Fitting an antibody to an SH2 domain from Brugia timori

This site asks one binder to handle two kinds of chemistry. The target, an SH2 domain-containing protein from Brugia timori, presents a polar stretch from Arg22 to Asp30, full of charges and hydrogen-bonding groups, beside a strand carrying the rings of His43, Phe44 and Trp45. Covering the rings can pay, but any polar group buried along the way needs a partner to replace the water it loses.

Target sequence: MSRDETDALLNARGVNGDYLVRDSESNPGDYSISLKAAGRNKHFWVQVDTTNKSFKIGTRTFVTMDDLLKHYMASPIYTNDKTNERLFLIKPLPR

Starting antibody Fv: VH: DVQLQQSGAELVRPGASVKLSCKASGYTSTRLNIHWVKQTPVHGLEWIGAINVNKGKAAYSQKFKGKATKTADKSSSTAYMELRSLTSEDSAVYYCTIIQFSPPGFQYWGQGTLVTVSS VL: DIVMTQSPKSMSMSVGERVTLSCKASENIQNQLSWYQQKPEQSPKLLIYGASTRYTGVPDRFTGSGSATDFTLTLSSVQAEDLADYYCGQYFDDPFTFGAGTKLELK

Modelled complex:
């Protein structure tokens, strides 16, 4: 599923905080987390480190994708200091 | 050490196609992802897409879908990019490059391939 | 897509002057920003990653700073060999995107 297809699906079926994990367009073999937001949807690069069997996003490293997702359900995955906007992963978009 | 060797300059007519190559040497990872970047004076650097050389799986920037097709030959560690239906907007220097996460960034760049589309 | 906006478009400097280049991201990219130097007739070279960490072999007169959306590259004392185009790029969100560049020229 491409980024544009994901945006269309999130906009048609999602509510703010719904997310999808998809293959990264920018880096094959990695993932992207696509998040429905009030404005533009957000798309975060998740790098797979096959050597250390870990997942990297932003400044953080996680042992599993599940740990990564759980962390960003409890902590903001996106912030905007000018507007004080803070976004969390709330739930995966229903199939 | 990692090196990326690109194919030579191309002078082509509008409507034609061109196939560019990028050969990686000194890279031992099975996750060899070759990225392609277009450079023009007006737009600077533009990411086109990437291909995993071992699996042949490709990704494309939305802007370049339909324009570019990427293939790979894993036995020679070579990525290819075909640009089709060329116009003057496609005249550019095209780089292949590798991004890593430790340290992050596009660390290794090919020498660039100049494509000139002229009528 | 995250838009990277660089300023100024170009500048002329004398050797020894302090130079500050700006790069602004349209969305918060944390510190996932890199700076590249491209000298005439050469490929880009990685200078800075993680917004502020110098890549191997980069002179310490190059300093990257900033986070979130506002980033700067500072040369504390410009040298003749620093004549180049400078690009910022983000690797936080796919697709990866670059600024249009800043051309540094000598007077």
């Amino acid at each position: 599923m491409s980024r544009d297809e994901t945006d269309a699906l999130l906009n048609a079926r999602g509510v703010n905080g719904d997310y999808l994990v998809r293959d990264s367009e920018s880096n094959p073999g990695d993932y992207s987390i696509s998040l429905k937001a009030a404005g533009r949807n957000k798309h975060f690069w998740v790098q797979v480190d096959t050597t250390n069997k870990s997942f990297k996003i932003g400044t953080r490293t996680f042992v599993t994708m599940d740990d990564l997702l759980k962390h960003y359900m409890a902590s903001p995955i996106y912030t905007n200091d000018k507007t004080n906007e803070r976004l969390f992963l709330i739930k995966p978009l229903p199939r | 050490d990692v090196q990326l060797q690109q194919s030579g300059a191309e002078l082509v007519r509008p409507g034609a196609s061109v196939k560019l190559s990028c050969k990686a040497s000194g890279y031992t990872s099975t996750r060899l992802n070759i990225h392609w970047v277009k450079q023009t004076p007006v737009h600077g650097l533009e990411w086109i897409g990437a291909i995993n050389v071992n699996k042949g799986k490709a990704a494309y920037s939305q802007k370049f879908k339909g324009k570019a097709t990427k293939t790979a030959d894993k036995s020679s560690s070579t990525a290819y990019m075909e640009l089709r239906s060329l116009t003057s907007e496609d005249s550019a220097v095209y780089y292949c490059t590798i991004i890593q996460f430790s340290p992050p960034g596009f660390q290794y760049w090919g020498q660039g391939t100049l494509v000139t589309v002229s009528s | 897509d995250i838009v990277m906006t660089q300023s100024p478009k170009s500048m002329s400097m004398s050797v020894g002057e302090r130079v500050t280049l700006s790069c602004k991201a349209s969305e918060n990219i944390q510190n996932q920003l890199s700076w590249y130097q491209q000298k005439p007739e050469q490929s880009p070279k990685l200078l800075i990653y993680g917004a502020s960490t110098r890549y191997t072999g980069v002179p310490d007169r190059f300093t990257g700073s900033g986070s979130a959306t506002d980033f700067t590259l500072t040369l504390s004392s410009v040298q003749a060999e620093d004549l180049a185009d400078y690009y910022c790029g983000q690797y936080f969100d796919d697709p990866f995107t670059f600024g249009a560049g800043t051309k540094l020229e000598l007077k």

The structures and the effects on binding are all a model's predictions, plausible at best, and none is measured. Numbering is sequential along each chain, without an antibody scheme. Binder residues are marked VH or VL, and unmarked residues belong to the target. Each candidate is made from, and compared with, the best design so far, which I call the reference.

We begin with VL Phe92 to Tyr, at a CDR-L3 position that rests against Phe44. Predicted affinity is lower. The model cannot place this candidate reliably, so there are no new contacts to read, though the added hydroxyl may be hard to accommodate.

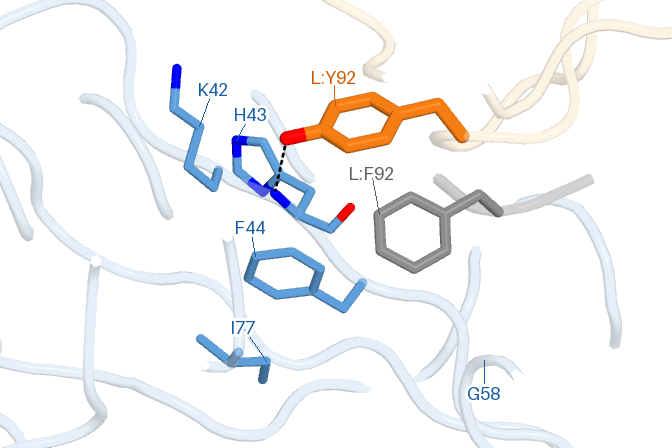
VL Phe92 to Tyr near Phe44 and Gly58, with the old side chain gray, the new one orange and target residues blue. Dashes in these pictures mark polar contacts in a single prediction; the text goes by what most predictions agree on, which may be fewer bonds.

VH Asn52 to Asp alters a CDR-H2 residue that only grazes Pro28. Predicted affinity is higher, and this becomes the reference. The aspartate is just as marginal a contact, but VH Lys57 now meets Pro28, VH Ser102 hydrogen-bonds to Lys56, and VL Gln30 bonds to the Ile77 backbone. The benefit is probably indirect.

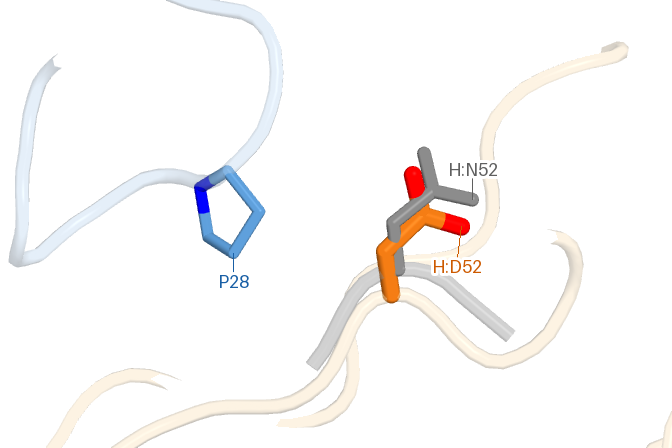
VH Asn52 to Asp beside Pro28.

VL Tyr91 to Gln replaces a CDR-L3 ring lying against Trp45. Predicted affinity is about the same, so the reference stays. Glutamine still touches Trp45, joined by VH Pro104, while CDR-H3 lets go of Gln47 and Lys56. A ring seems dispensable here.

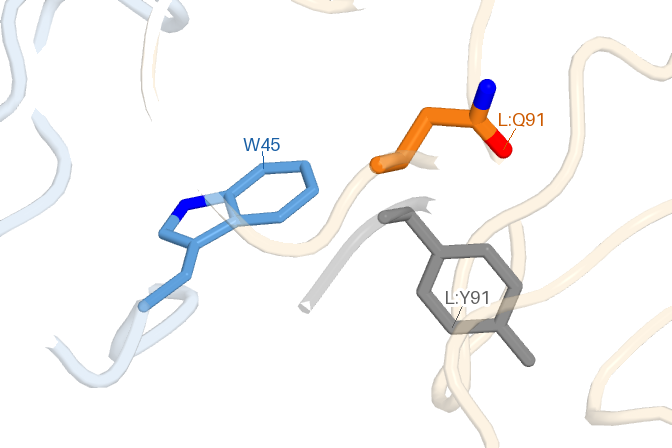
VL Tyr91 to Gln against Trp45.

In CDR-H1, VH Arg31 to Leu changes a residue that forms a salt bridge with Asp30, touches Gly29 and hydrogen-bonds to the backbones of Pro28 and Val48. This time predicted affinity is much lower. No dependable pose emerges, presumably because leucine can supply neither the charge nor the side-chain hydrogen bonds.

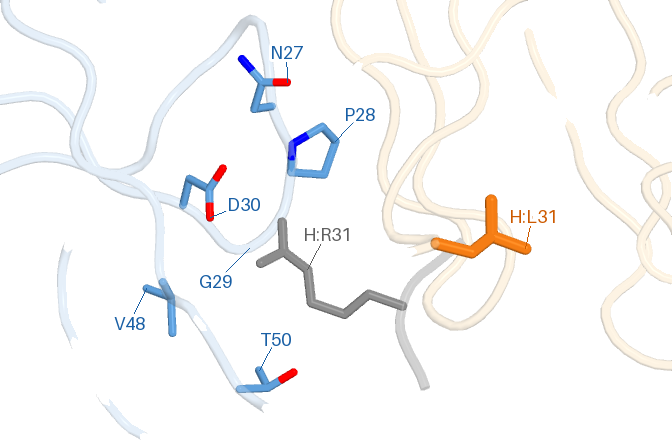
VH Arg31 to Leu, laid onto the earlier design's pose, near Pro28, Asp30 and Val48.

Next is VL Asp93 to Tyr in CDR-L3, where the aspartate pairs with Arg3 and contacts His43. The result is much higher predicted affinity and a new reference, which keeps VH Asp52. The tyrosine lies against Phe44, and ring-to-ring contact plausibly outweighs the lost salt bridge. Other shifts may contribute: VH Asn33 and VH His35 gain contacts with Asn27, and VH Gln62 bonds to Asp4, although the recent VH Lys57 and VH Ser102 contacts disappear.

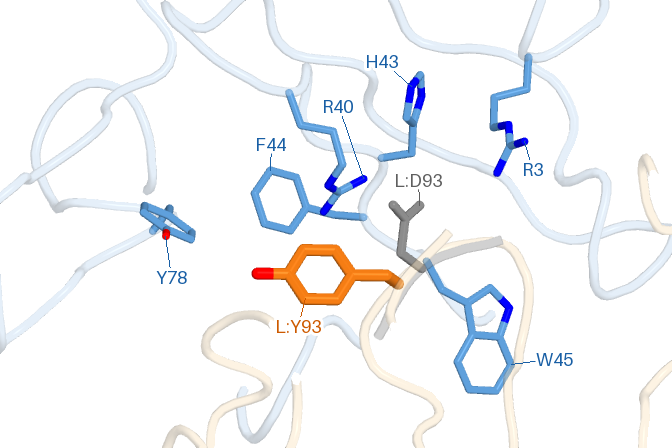
VL Asp93 to Tyr among Arg3, His43 and Phe44.

Its neighbor is mutated in VL Asp94 to Phe. This aspartate makes a salt bridge with Arg22, hydrogen-bonds to Ser26 and the backbone at Glu25 and Ser26, and touches Ser32 and His43. Predicted affinity is far lower. The ring finds plenty to touch, including Ser24, Asn27 and Trp45, but the salt bridge and side-chain hydrogen bonds are gone. It probably covers polar groups without satisfying them.

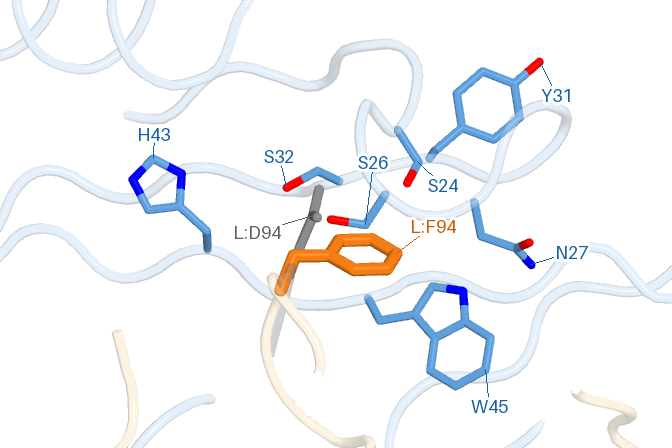
VL Asp94 to Phe among Ser24, Ser26, Ser32 and Trp45.

VL Gln30 to Asn shortens a CDR-L1 side chain that brushes Gly58, Thr59 and Ile77. The candidate has much lower predicted affinity. Asparagine makes no lasting contact with the target, so reach may matter, but such faint contacts do not explain so large a loss.

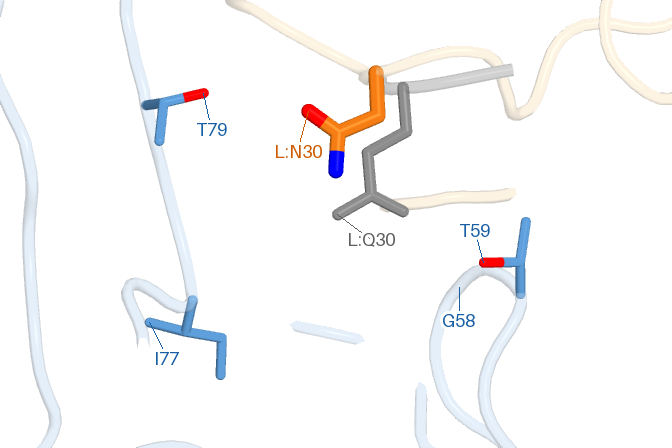
VL Gln30 to Asn near Gly58, Thr59 and Ile77.

VL Tyr93 to His changes the ring that sits on Phe44. Predicted affinity comes out lower. Histidine keeps that contact and adds Tyr78, while VL Pro95 loses Arg3. The smaller, more polar ring may simply cover this surface less well.

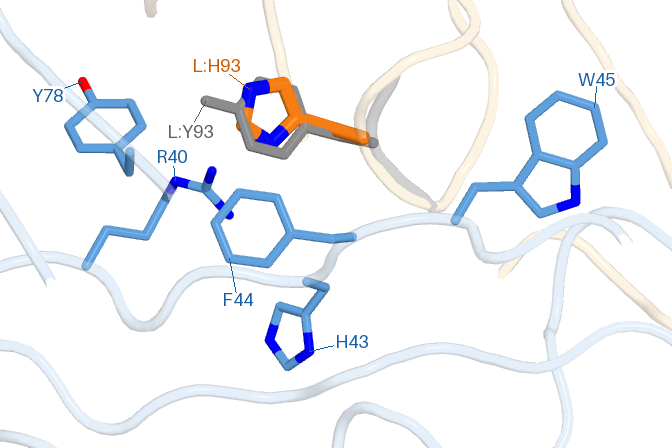
VL Tyr93 to His beside Phe44 and Tyr78.

With VH Ile51 to Thr we return to CDR-H2, at a residue that scarcely reaches Pro28. Predicted affinity is essentially unchanged, and the mutation is not kept. Threonine has no persistent contact, VH Phe101 trades Asp49 and Lys56 for Trp45, and VH Arg31 loses its bond to Pro28. The position appears peripheral.

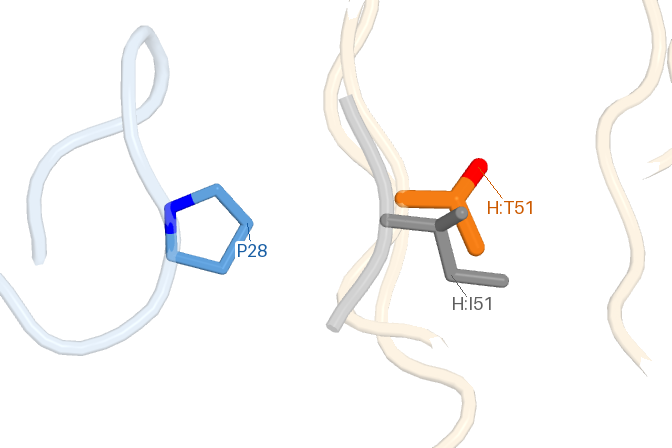
VH Ile51 to Thr near Pro28.

VL Pro95 to Asn replaces a CDR-L3 proline that leans on Arg3. Here predicted affinity is higher, and the mutation joins VH Asp52 and VL Tyr93 in the reference. The backbone of the new residue hydrogen-bonds to Ser26, VL Asp94 gains Trp45, and VL Asn28 regains Tyr78. Proline has no amide hydrogen and restricts the chain, so its removal may help the loop settle.

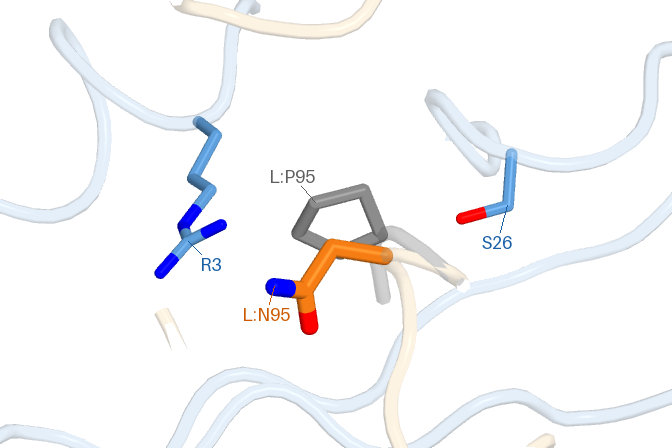
VL Pro95 to Asn with Arg3 and Ser26.

In this reference, VL Asp94 pairs with Arg22, hydrogen-bonds to Ser24, Ser26 and the nearby backbone, and touches Ser32, His43 and Trp45. For VL Asp94 to Gln, predicted affinity is far lower. Glutamine still bonds to both Ser24 and Ser26 and adds the Tyr31 backbone, but it makes no salt bridge. Hydrogen bonds alone appear insufficient.

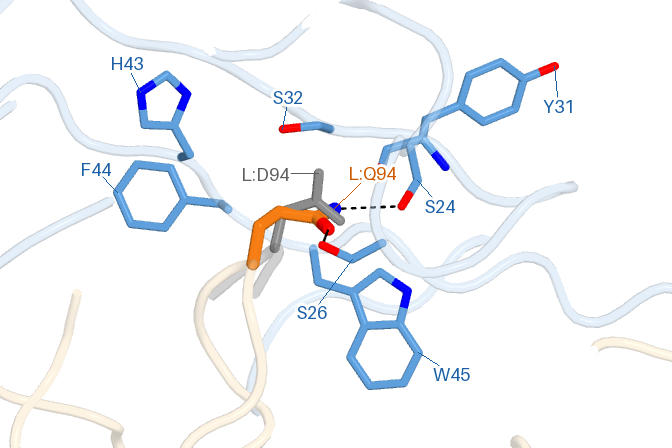
VL Asp94 to Gln among Ser24, Ser26 and Tyr31.

VL Asp94 to Ser puts a small hydroxyl into the same network around Arg22. Again predicted affinity is much lower. Only a hydrogen bond to Ser32 and the backbone pairing with His43 are present, suggesting that serine lacks both the reach and the charge.

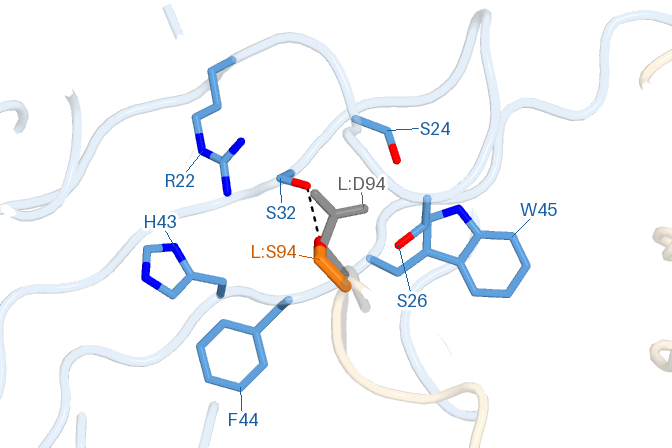
VL Asp94 to Ser with Arg22, Ser32 and His43.

VL Asp94 to Asn keeps the shape of the Arg22 partner and makes it neutral. This candidate's predicted affinity is also much lower. Asparagine bonds to Ser24 and Ser32 and still touches Trp45, but the salt bridge is absent. With size so closely matched, charge is the likely cause.

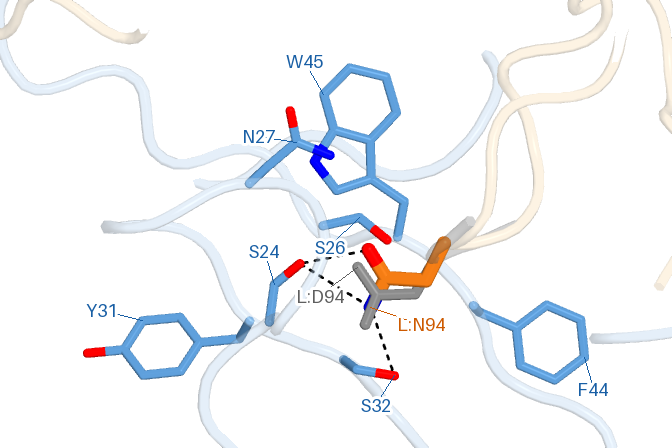
VL Asp94 to Asn among Ser24, Ser32 and Trp45.

VL Asp94 to Glu lengthens the side chain facing Arg22, Ser24 and Ser26 by one carbon. Predicted affinity holds about level, and aspartate stays in the reference. Glutamate preserves the salt bridge and the bonds to the Glu25 and Ser26 backbone. Of the replacements tried here, only the acid is tolerated, which points to charge mattering more than length.

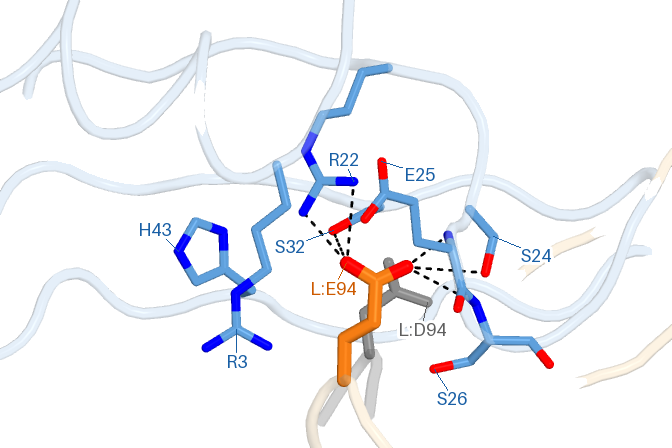
VL Asp94 to Glu with Arg22, Glu25 and Ser26.

VL Tyr93 to Met exchanges the ring on Phe44 for a flexible, nonpolar chain. Predicted affinity is far lower. Methionine touches Lys42, Phe44 and Tyr78, yet VH Asn33 and VH His35 lose contacts with Asn27. Touching more residues is no guarantee of a better fit, and a broad, rigid ring may seat the whole Fv better.

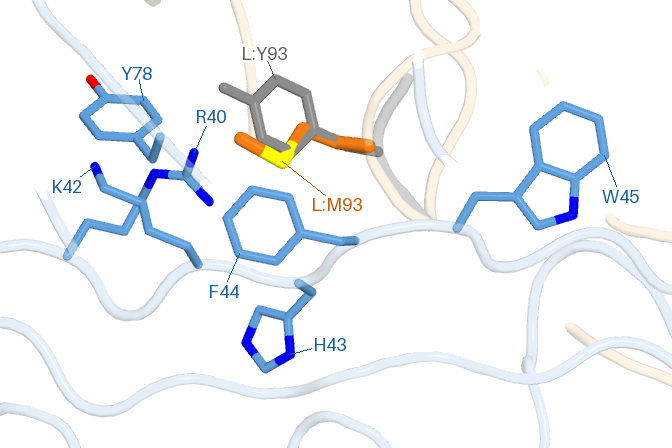
VL Tyr93 to Met among Lys42, Phe44 and Tyr78.

The best design therefore carries VH Asn52 to Asp, VL Asp93 to Tyr and VL Pro95 to Asn. Its predicted affinity is much higher than that of the starting Fv, and its interface is modelled with confidence.

Final design: VH: DVQLQQSGAELVRPGASVKLSCKASGYTSTRLNIHWVKQTPVHGLEWIGAIDVNKGKAAYSQKFKGKATKTADKSSSTAYMELRSLTSEDSAVYYCTIIQFSPPGFQYWGQGTLVTVSS VL: DIVMTQSPKSMSMSVGERVTLSCKASENIQNQLSWYQQKPEQSPKLLIYGASTRYTGVPDRFTGSGSATDFTLTLSSVQAEDLADYYCGQYFYDNFTFGAGTKLELK

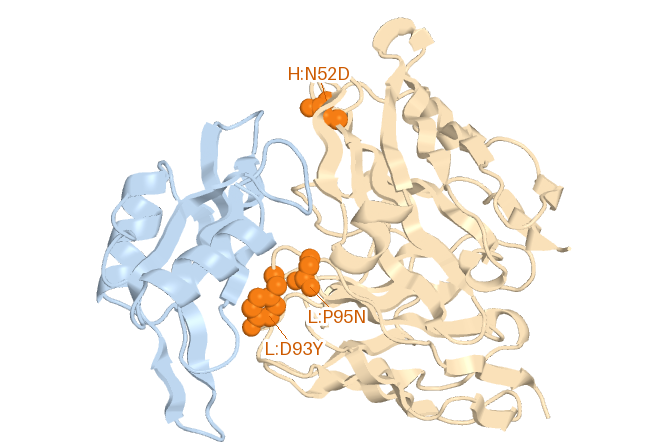
The final complex, with the target pale blue, the binder pale orange and the side chains that differ from the start as orange spheres.

For this target, the predictions favor an interface centered on CDR-L3. VL 94 needs a carboxylate, Asp or Glu, facing Arg22 and the serine-rich loop, and every neutral residue tried there costs heavily. Against Phe44 they favor Tyr at VL 93 over Asp, His or Met, and Phe at VL 92 over Tyr. At VL 95 they prefer Asn to Pro, with its backbone bonding to Ser26.

Beyond that loop, they favor Arg at VH 31 opposite Asp30, and, for less evident reasons, Asp at VH 52 and Gln at VL 30. VL 91 and VH 51 each tolerate the polar replacement tried. Above all, the predictions argue against giving up the charges facing Arg22 and Asp30, however many other contacts a replacement offers.